The target was an ESX-1 secretion-associated protein from Streptomycetaceae.

Target sequence: MTADLKAVLGDLKATGDAFHRAADDYRGLTPHVSPALADGGDPGLNDAIREVSDLIRALHTAFADRLRSHGDQVHHAHDAYQRQDDDTHQLFDDLMHGDGHR

Starting minibinder sequence: MSKSSRKKFKKKARSYKKIGLDSLDSIKELYKSRKKDFKKKGIAPKLIRKVFGSDGFEDEIKEFRKKAKELFDALIQ

Co-folded model of the target and the binder:
């Protein structure tokens, strides 16, 4: 490892924070193009516009949630790295299967 | 929907499309830039996979962008 522990922990936290900010910003962009802006024309067309608009809003919300969850994942990795992690401990536990010294 | 109202609706929808897709491109560049920086610093591959996934999250962003574009295009047509 070529980076010191403090720098890596700082980068992990900052990266998680950046994904959280990006998620919140993206959620704020959720489109409000709605059938209420359509005139009183063809009811079937207005219904179709509403359905597609609702799908777009749902898709934006879903991705904002996914992005925020990714930031959570980065913060969990920060916490694990700070503790010198489960993967490392799991590997050492496996290697020390027959170690009866203590 | 009248010609004028349809024109106004499509103009607003195009604006949301541009803003939304540009934001997704920026999010993709954030992901790529942070991953590249971690690799340059020699951070352990296991940690990089934990933070960024293999190639999966970048592909998720691309897939979401494609779906969003398709829905906006259907709305605008």
């Amino acid at each position: 490892m070529t980076a010191d522990l403090k720098a890596v922990l700082g980068d992990l936290k900052a990266t998680g924070d950046a994904f959280h900010r990006a998620a919140d910003d993206y959620r704020g962009l959720t489109p409000h193009v709605s059938p209420a802006l359509a005139d009183g024309g063809d009811p079937g067309l207005n219904d179709a516009i509403r359905e597609v608009s609702d799908l777009i809003r749902a898709l934006h919300t879903a991705f904002a949630d996914r992005l925020r969850s990714h930031g959570d994942q980065v913060h969990h990795a920060h916490d694990a790295y700070q503790r010198q992690d489960d993967d490392t401990h799991q590997l050492f536990d496996d290697l020390m299967h027959g170690d009866g010294h203590r | 929907m009248s010609k004028s109202s349809r024109k106004k609706f499509k103009k607003k929808a195009r604006s949301y499309k541009k803003i939304g897709l540009d934001s997704l491109d920026s999010i993709k560049e954030l992901y790529k830039s942070r991953k590249k920086d971690f690799k340059k610093k020699g951070i352990a591959p296991k940690l990089i996979r934990k933070v960024f996934g293999s190639d999966g999250f970048e592909d998720e962003i691309k897939e979401f962008r494609k779906k969003a574009k398709e829905l906006f295009d259907a709305l605008i047509q």

All structures and effects on binding described here were computed rather than measured.

The R34F mutation, in the binder's first helix, was predicted to reduce binding greatly. Arg34 had packed against and hydrogen-bonded to target Thr15, whereas phenylalanine, which has no polar group to offer, rested on target Ala18 instead. Binder Leu30 also lost its contacts with target Ala18 and Phe19, suggesting that the ring disturbed neighbouring packing.

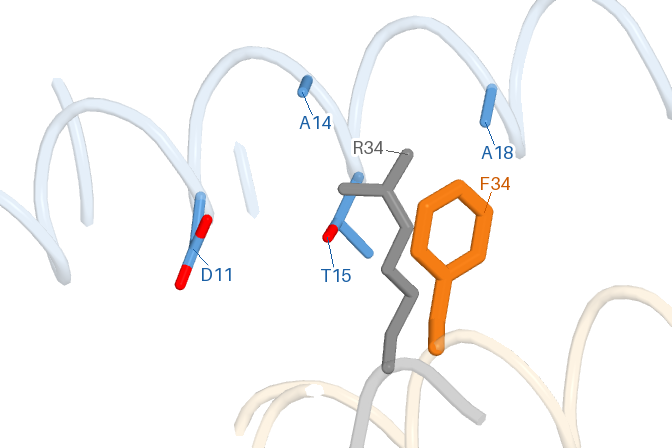
R34F near target Thr15 and Ala18, with the old side chain in gray, the new one in orange and target residues in blue. In every panel, a dashed line is a polar contact in that particular model; the discussion ignores those that don't recur across predictions.

Modelling placed I61F, in the third helix, about level with the best design so far, still the starting sequence. Both side chains packed against target Phe63, so the site apparently accepted either an aliphatic or an aromatic group. The mutation was not retained.

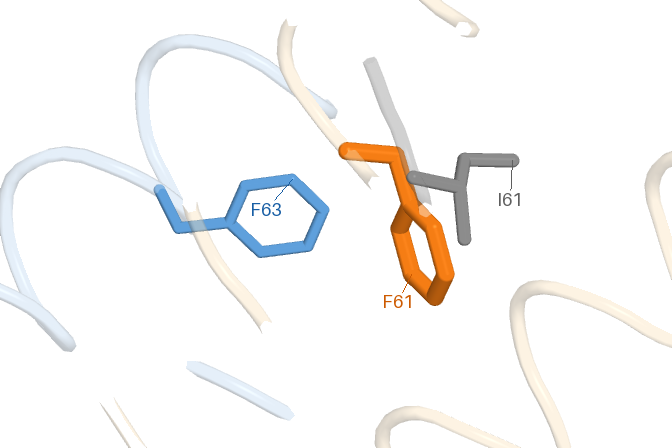
I61F beside target Phe63.

In predicted binding, the L30V variant fell far short of the best design so far. Leu30, in the first helix, had lain against target Ala18 and Phe19, but valine only grazed Ala18. The shorter side chain probably could not reach across to this hydrophobic patch.

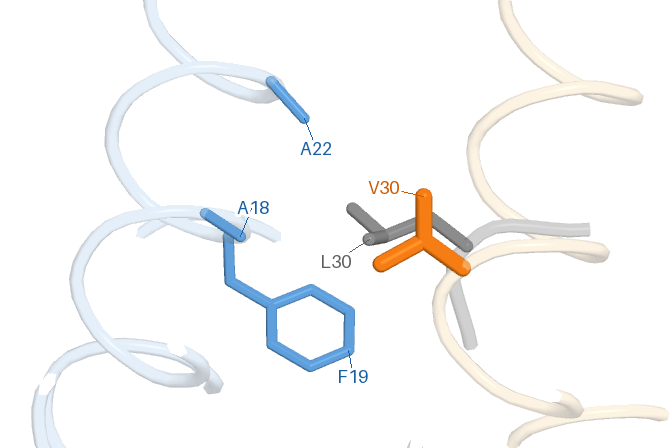
L30V with target Ala18, Phe19 and Ala22.

K41A, at the end of the first helix, produced much looser computed binding. Lys41 had formed a salt bridge with target Asp11, while alanine made no stable contact. Loss of the charge pair was the likeliest cause, although the binder's third helix also gave up some packing.

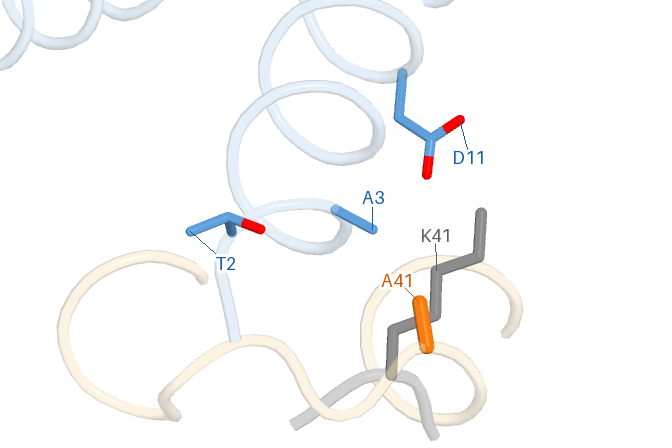
K41A with target Asp11.

For Y31H, in the same helix, the predicted result was approximate parity, and tyrosine was kept. Histidine preserved the packing against target Phe19, which suggested that a smaller aromatic ring sufficed.

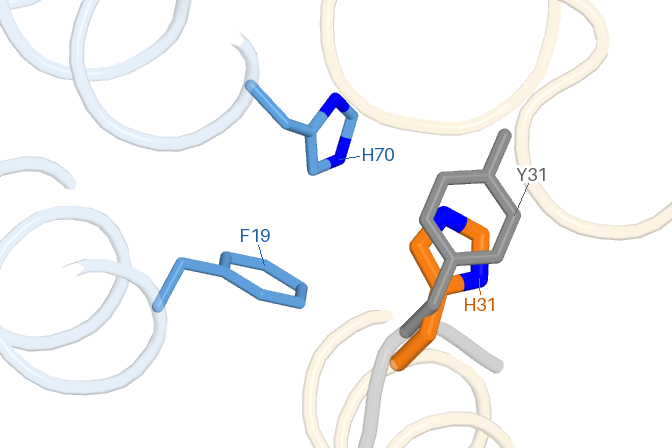
Y31H near target Phe19 and His70.

L71I, in the third helix, was expected to weaken binding sharply. Leu71 had nestled among target Val52, Leu55 and Ile56. Isoleucine kept only Ile56, and binder Leu75 lost contact with target Ile49. Because the two isomers are similarly hydrophobic, shape probably mattered: isoleucine branches closer to the backbone.

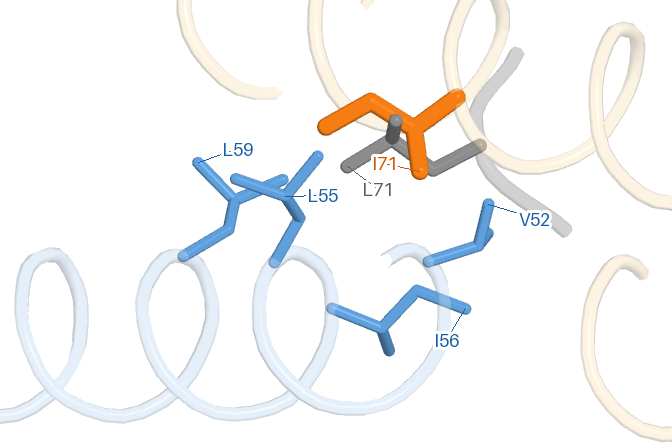
L71I among target Val52, Leu55, Ile56 and Leu59.

The prediction for Y16E, in the first helix, put it above the best design so far. Tyr16 had packed along the target loop at Pro31, His32 and Val33, hydrogen-bonding to the His32 backbone. Glutamate gave up the packing on His32 but bonded to the backbones of both His32 and Val33. Loops often expose amide groups that a carboxylate can engage, which may have helped. Although binder Phe64 lost contact with target Tyr26, Y16E was carried forward.

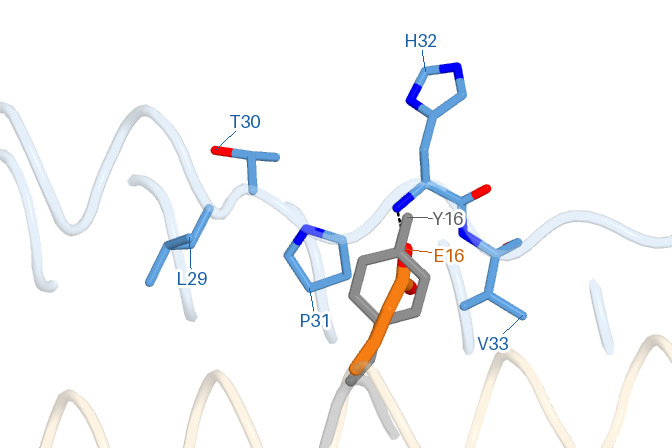
Y16E against the target loop from Leu29 to Val33.

The R34Y variant underperformed this new best design in modelled binding. Arg34, which now hydrogen-bonded to the target's Asp11 backbone as well as to Thr15, gave way to a ring that packed on Thr15 and Ala18 without either bond. As with phenylalanine, binder Leu30 lost target Ala18. Both results suggested that the site suited a flexible hydrogen-bond donor better than a rigid ring.

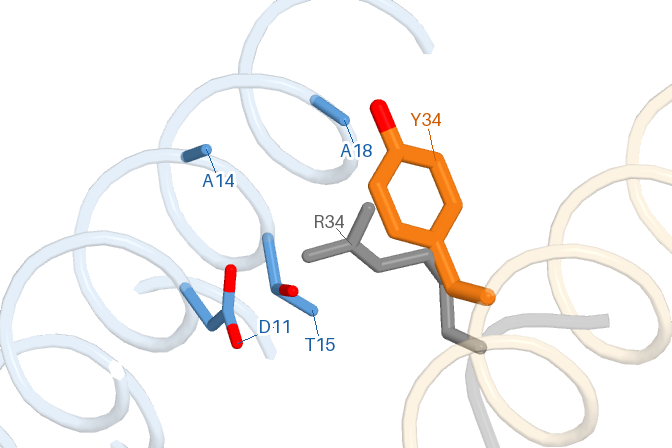
R34Y with target Asp11, Ala14, Thr15 and Ala18.

E16Q gave roughly equivalent predicted binding, and glutamate stayed. Glutamine still packed on target Pro31 and Val33 but lacked the backbone hydrogen bonds. Neither those bonds nor the negative charge therefore seemed essential, and the advantage over tyrosine may have come from a slimmer polar side chain fitting the loop better.

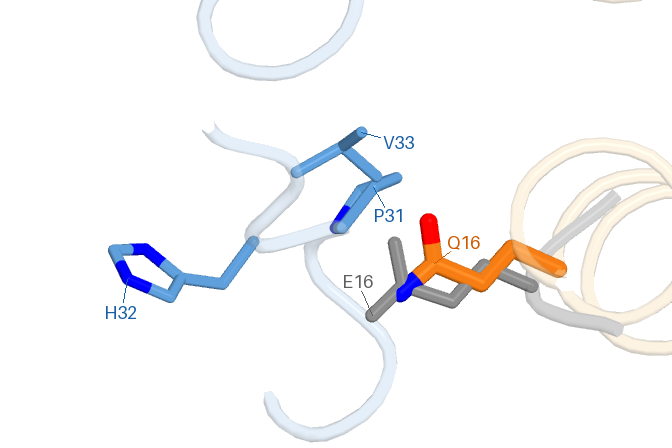
E16Q beside target Pro31, His32 and Val33.

For S5V, near the binder's N-terminus, the computed outcome was again little change. Serine had only brushed target Leu37, while valine packed on target Ala36. This small peripheral contact apparently added little, and the mutation was not adopted.

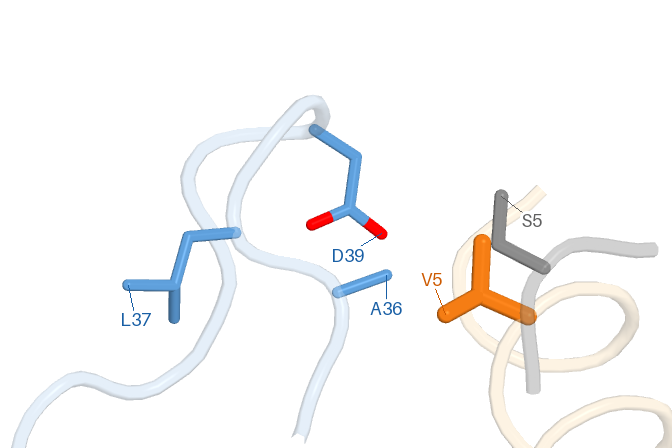
S5V near target Ala36, Leu37 and Asp39.

E16R was predicted to reduce binding severely. Glutamate had fitted against target Pro31 and Val33, but with arginine the complex could not be modelled reliably, so no new contacts could be assigned. Since neutral glutamine had been tolerated, arginine's length or positive charge was a more plausible cause than removal of the acid.

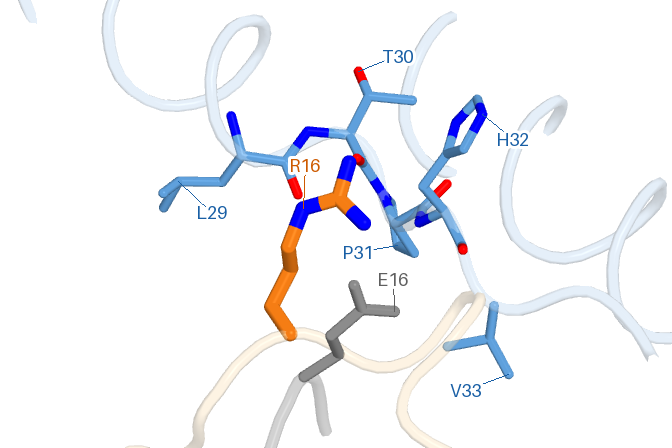
E16R, laid onto the earlier design's pose, with target Leu29 to Val33.

Modelling set A68G, in the third helix, about even with the best design so far. Alanine and glycine each made only marginal contact with target Leu59, so the methyl group seemed to contribute little. Alanine was retained.

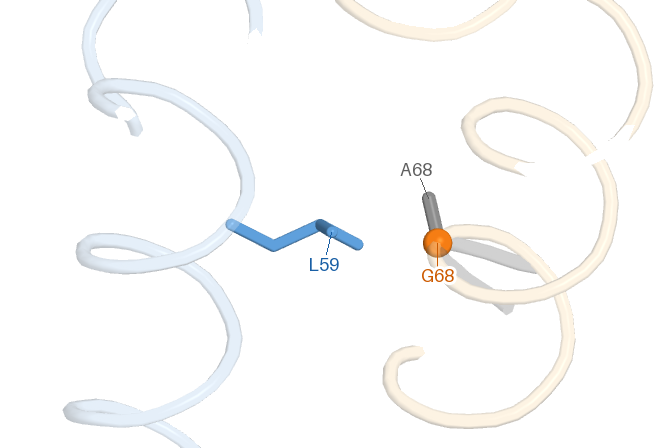
A68G beside target Leu59.

The V51Q variant, altered in the second helix, trailed far behind in predicted binding. Val51 had packed on target Leu12 and Val74, with a backbone hydrogen bond to target His70. Glutamine lost these and lay against target Ala77, while binder Arg34 lost its bond to the target's Asp11 backbone. New packing by binder Lys12 and Phe52 did not compensate. A longer, polar side chain was probably ill suited to this hydrophobic site.

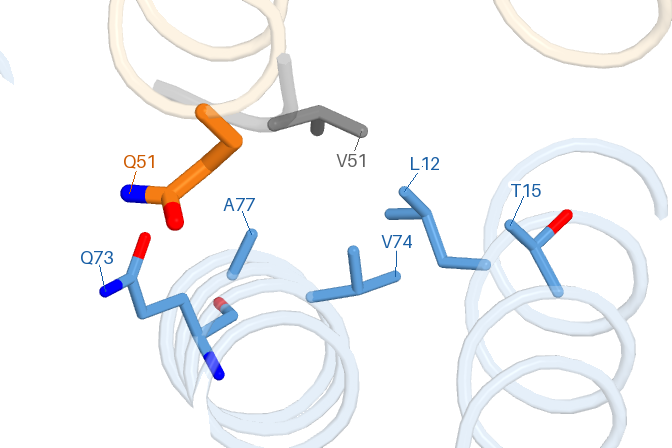
V51Q with target Leu12, Val74 and Ala77.

L71R led to far weaker computed binding. Arginine still touched target Leu55 and Ile56, presumably through its aliphatic stem, but lost Val52 and brought a charge to a nonpolar patch. Isoleucine had also lost Val52, suggesting that leucine's fit to the whole patch mattered.

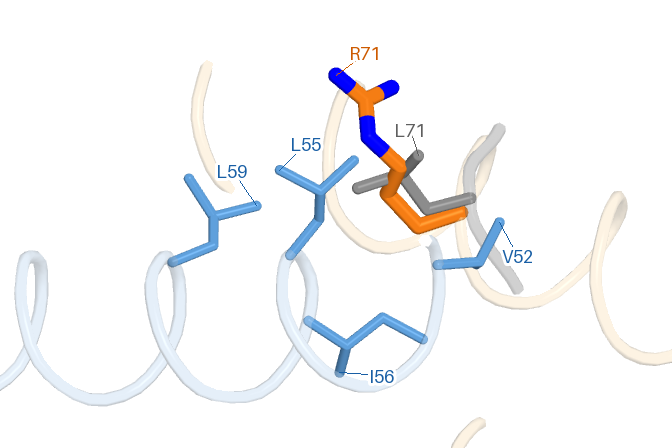
L71R among target Val52, Leu55, Ile56 and Leu59.

For F9S, early in the first helix, the predicted result was a large loss. Phe9 had packed against target Val33, Ser34 and Ile49, where a loop meets a helix. The serine variant yielded no dependable model of the complex, consistent with the removal of a hydrophobic anchor.

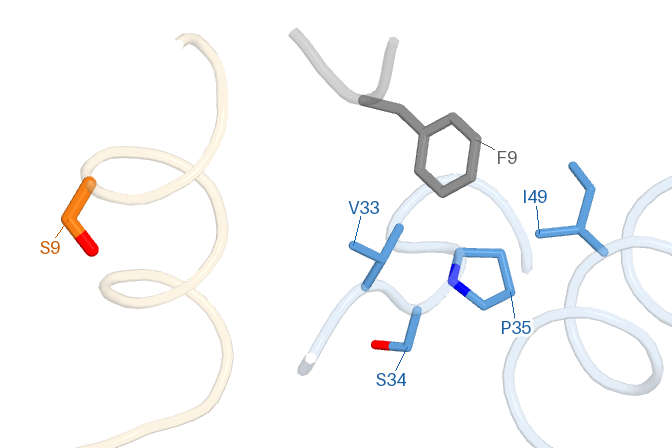
F9S, laid onto the earlier design's pose, with target Val33, Ser34, Pro35 and Ile49.

F9H was likewise expected to reduce binding greatly, and its placement on the target was also uncertain. A smaller, more polar ring thus did not replace phenylalanine against target Val33 and Ile49. With serine, this suggested that the position needed hydrophobic bulk and that aromaticity alone was insufficient.

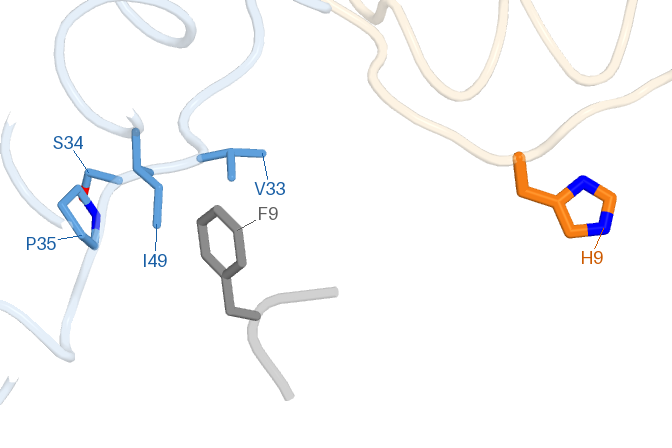
F9H, laid onto the earlier design's pose, with target Val33, Ser34, Pro35 and Ile49.

The prediction for F64H, in the third helix, placed it above the best design so far. Histidine preserved phenylalanine's packing on target Leu59 and Phe63 and added a hydrogen bond to target Tyr26, although binder Ile27 lost contact with Phe63. Here the polar ring had a partner, which probably explained the gain. The mutation was kept.

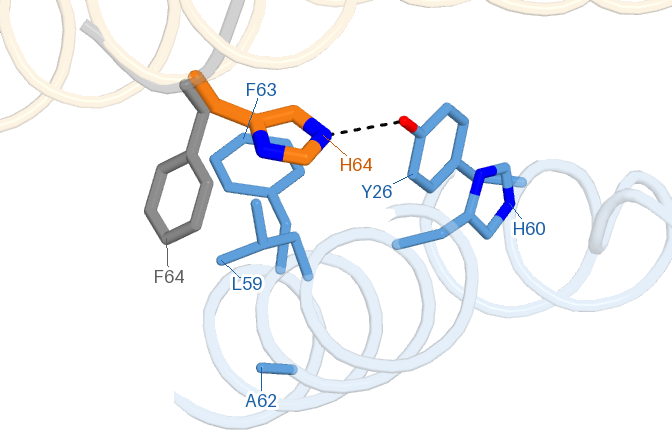
F64H with target Tyr26, Leu59 and Phe63.

The best design overall combined Y16E and F64H. It was predicted to bind far better than the starting sequence, and its interface was modelled with confidence.

Final sequence: MSKSSRKKFKKKARSEKKIGLDSLDSIKELYKSRKKDFKKKGIAPKLIRKVFGSDGFEDEIKEHRKKAKELFDALIQ

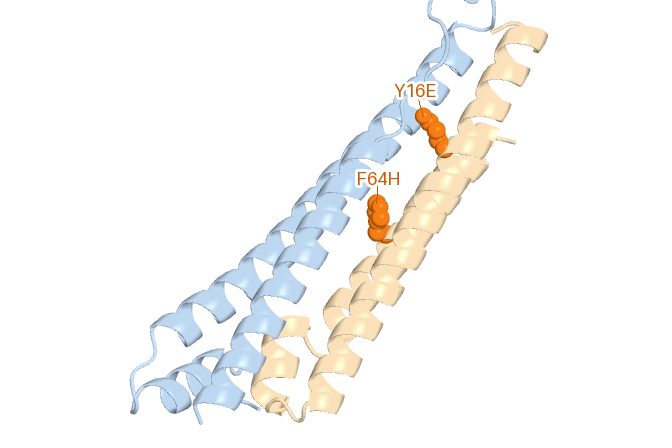
The final complex, with the target in pale blue, the binder in pale orange and the side chains that differ from the start as orange spheres.

Overall, the predictions favored well-fitted hydrophobic side chains at four binder positions: Phe9 against target Val33 and Ile49, Leu30 against Ala18 and Phe19, Val51 against Val74, and Leu71 against Val52, Leu55 and Ile56. They also favored polar groups with specific partners: binder Arg34 at target Thr15 and the Asp11 backbone, binder Lys41 at the Asp11 carboxylate, and binder His64 at target Tyr26. Binder position 16 was best served by glutamate or glutamine along the target's Pro31 to Val33 loop, while positions 5, 31, 61 and 68 tolerated the modest changes tried. The predictions argued against shortening, rebranching or adding polarity to the hydrophobic anchors, and against rings at binder position 34, removal of the lysine at 41 and arginine at 16.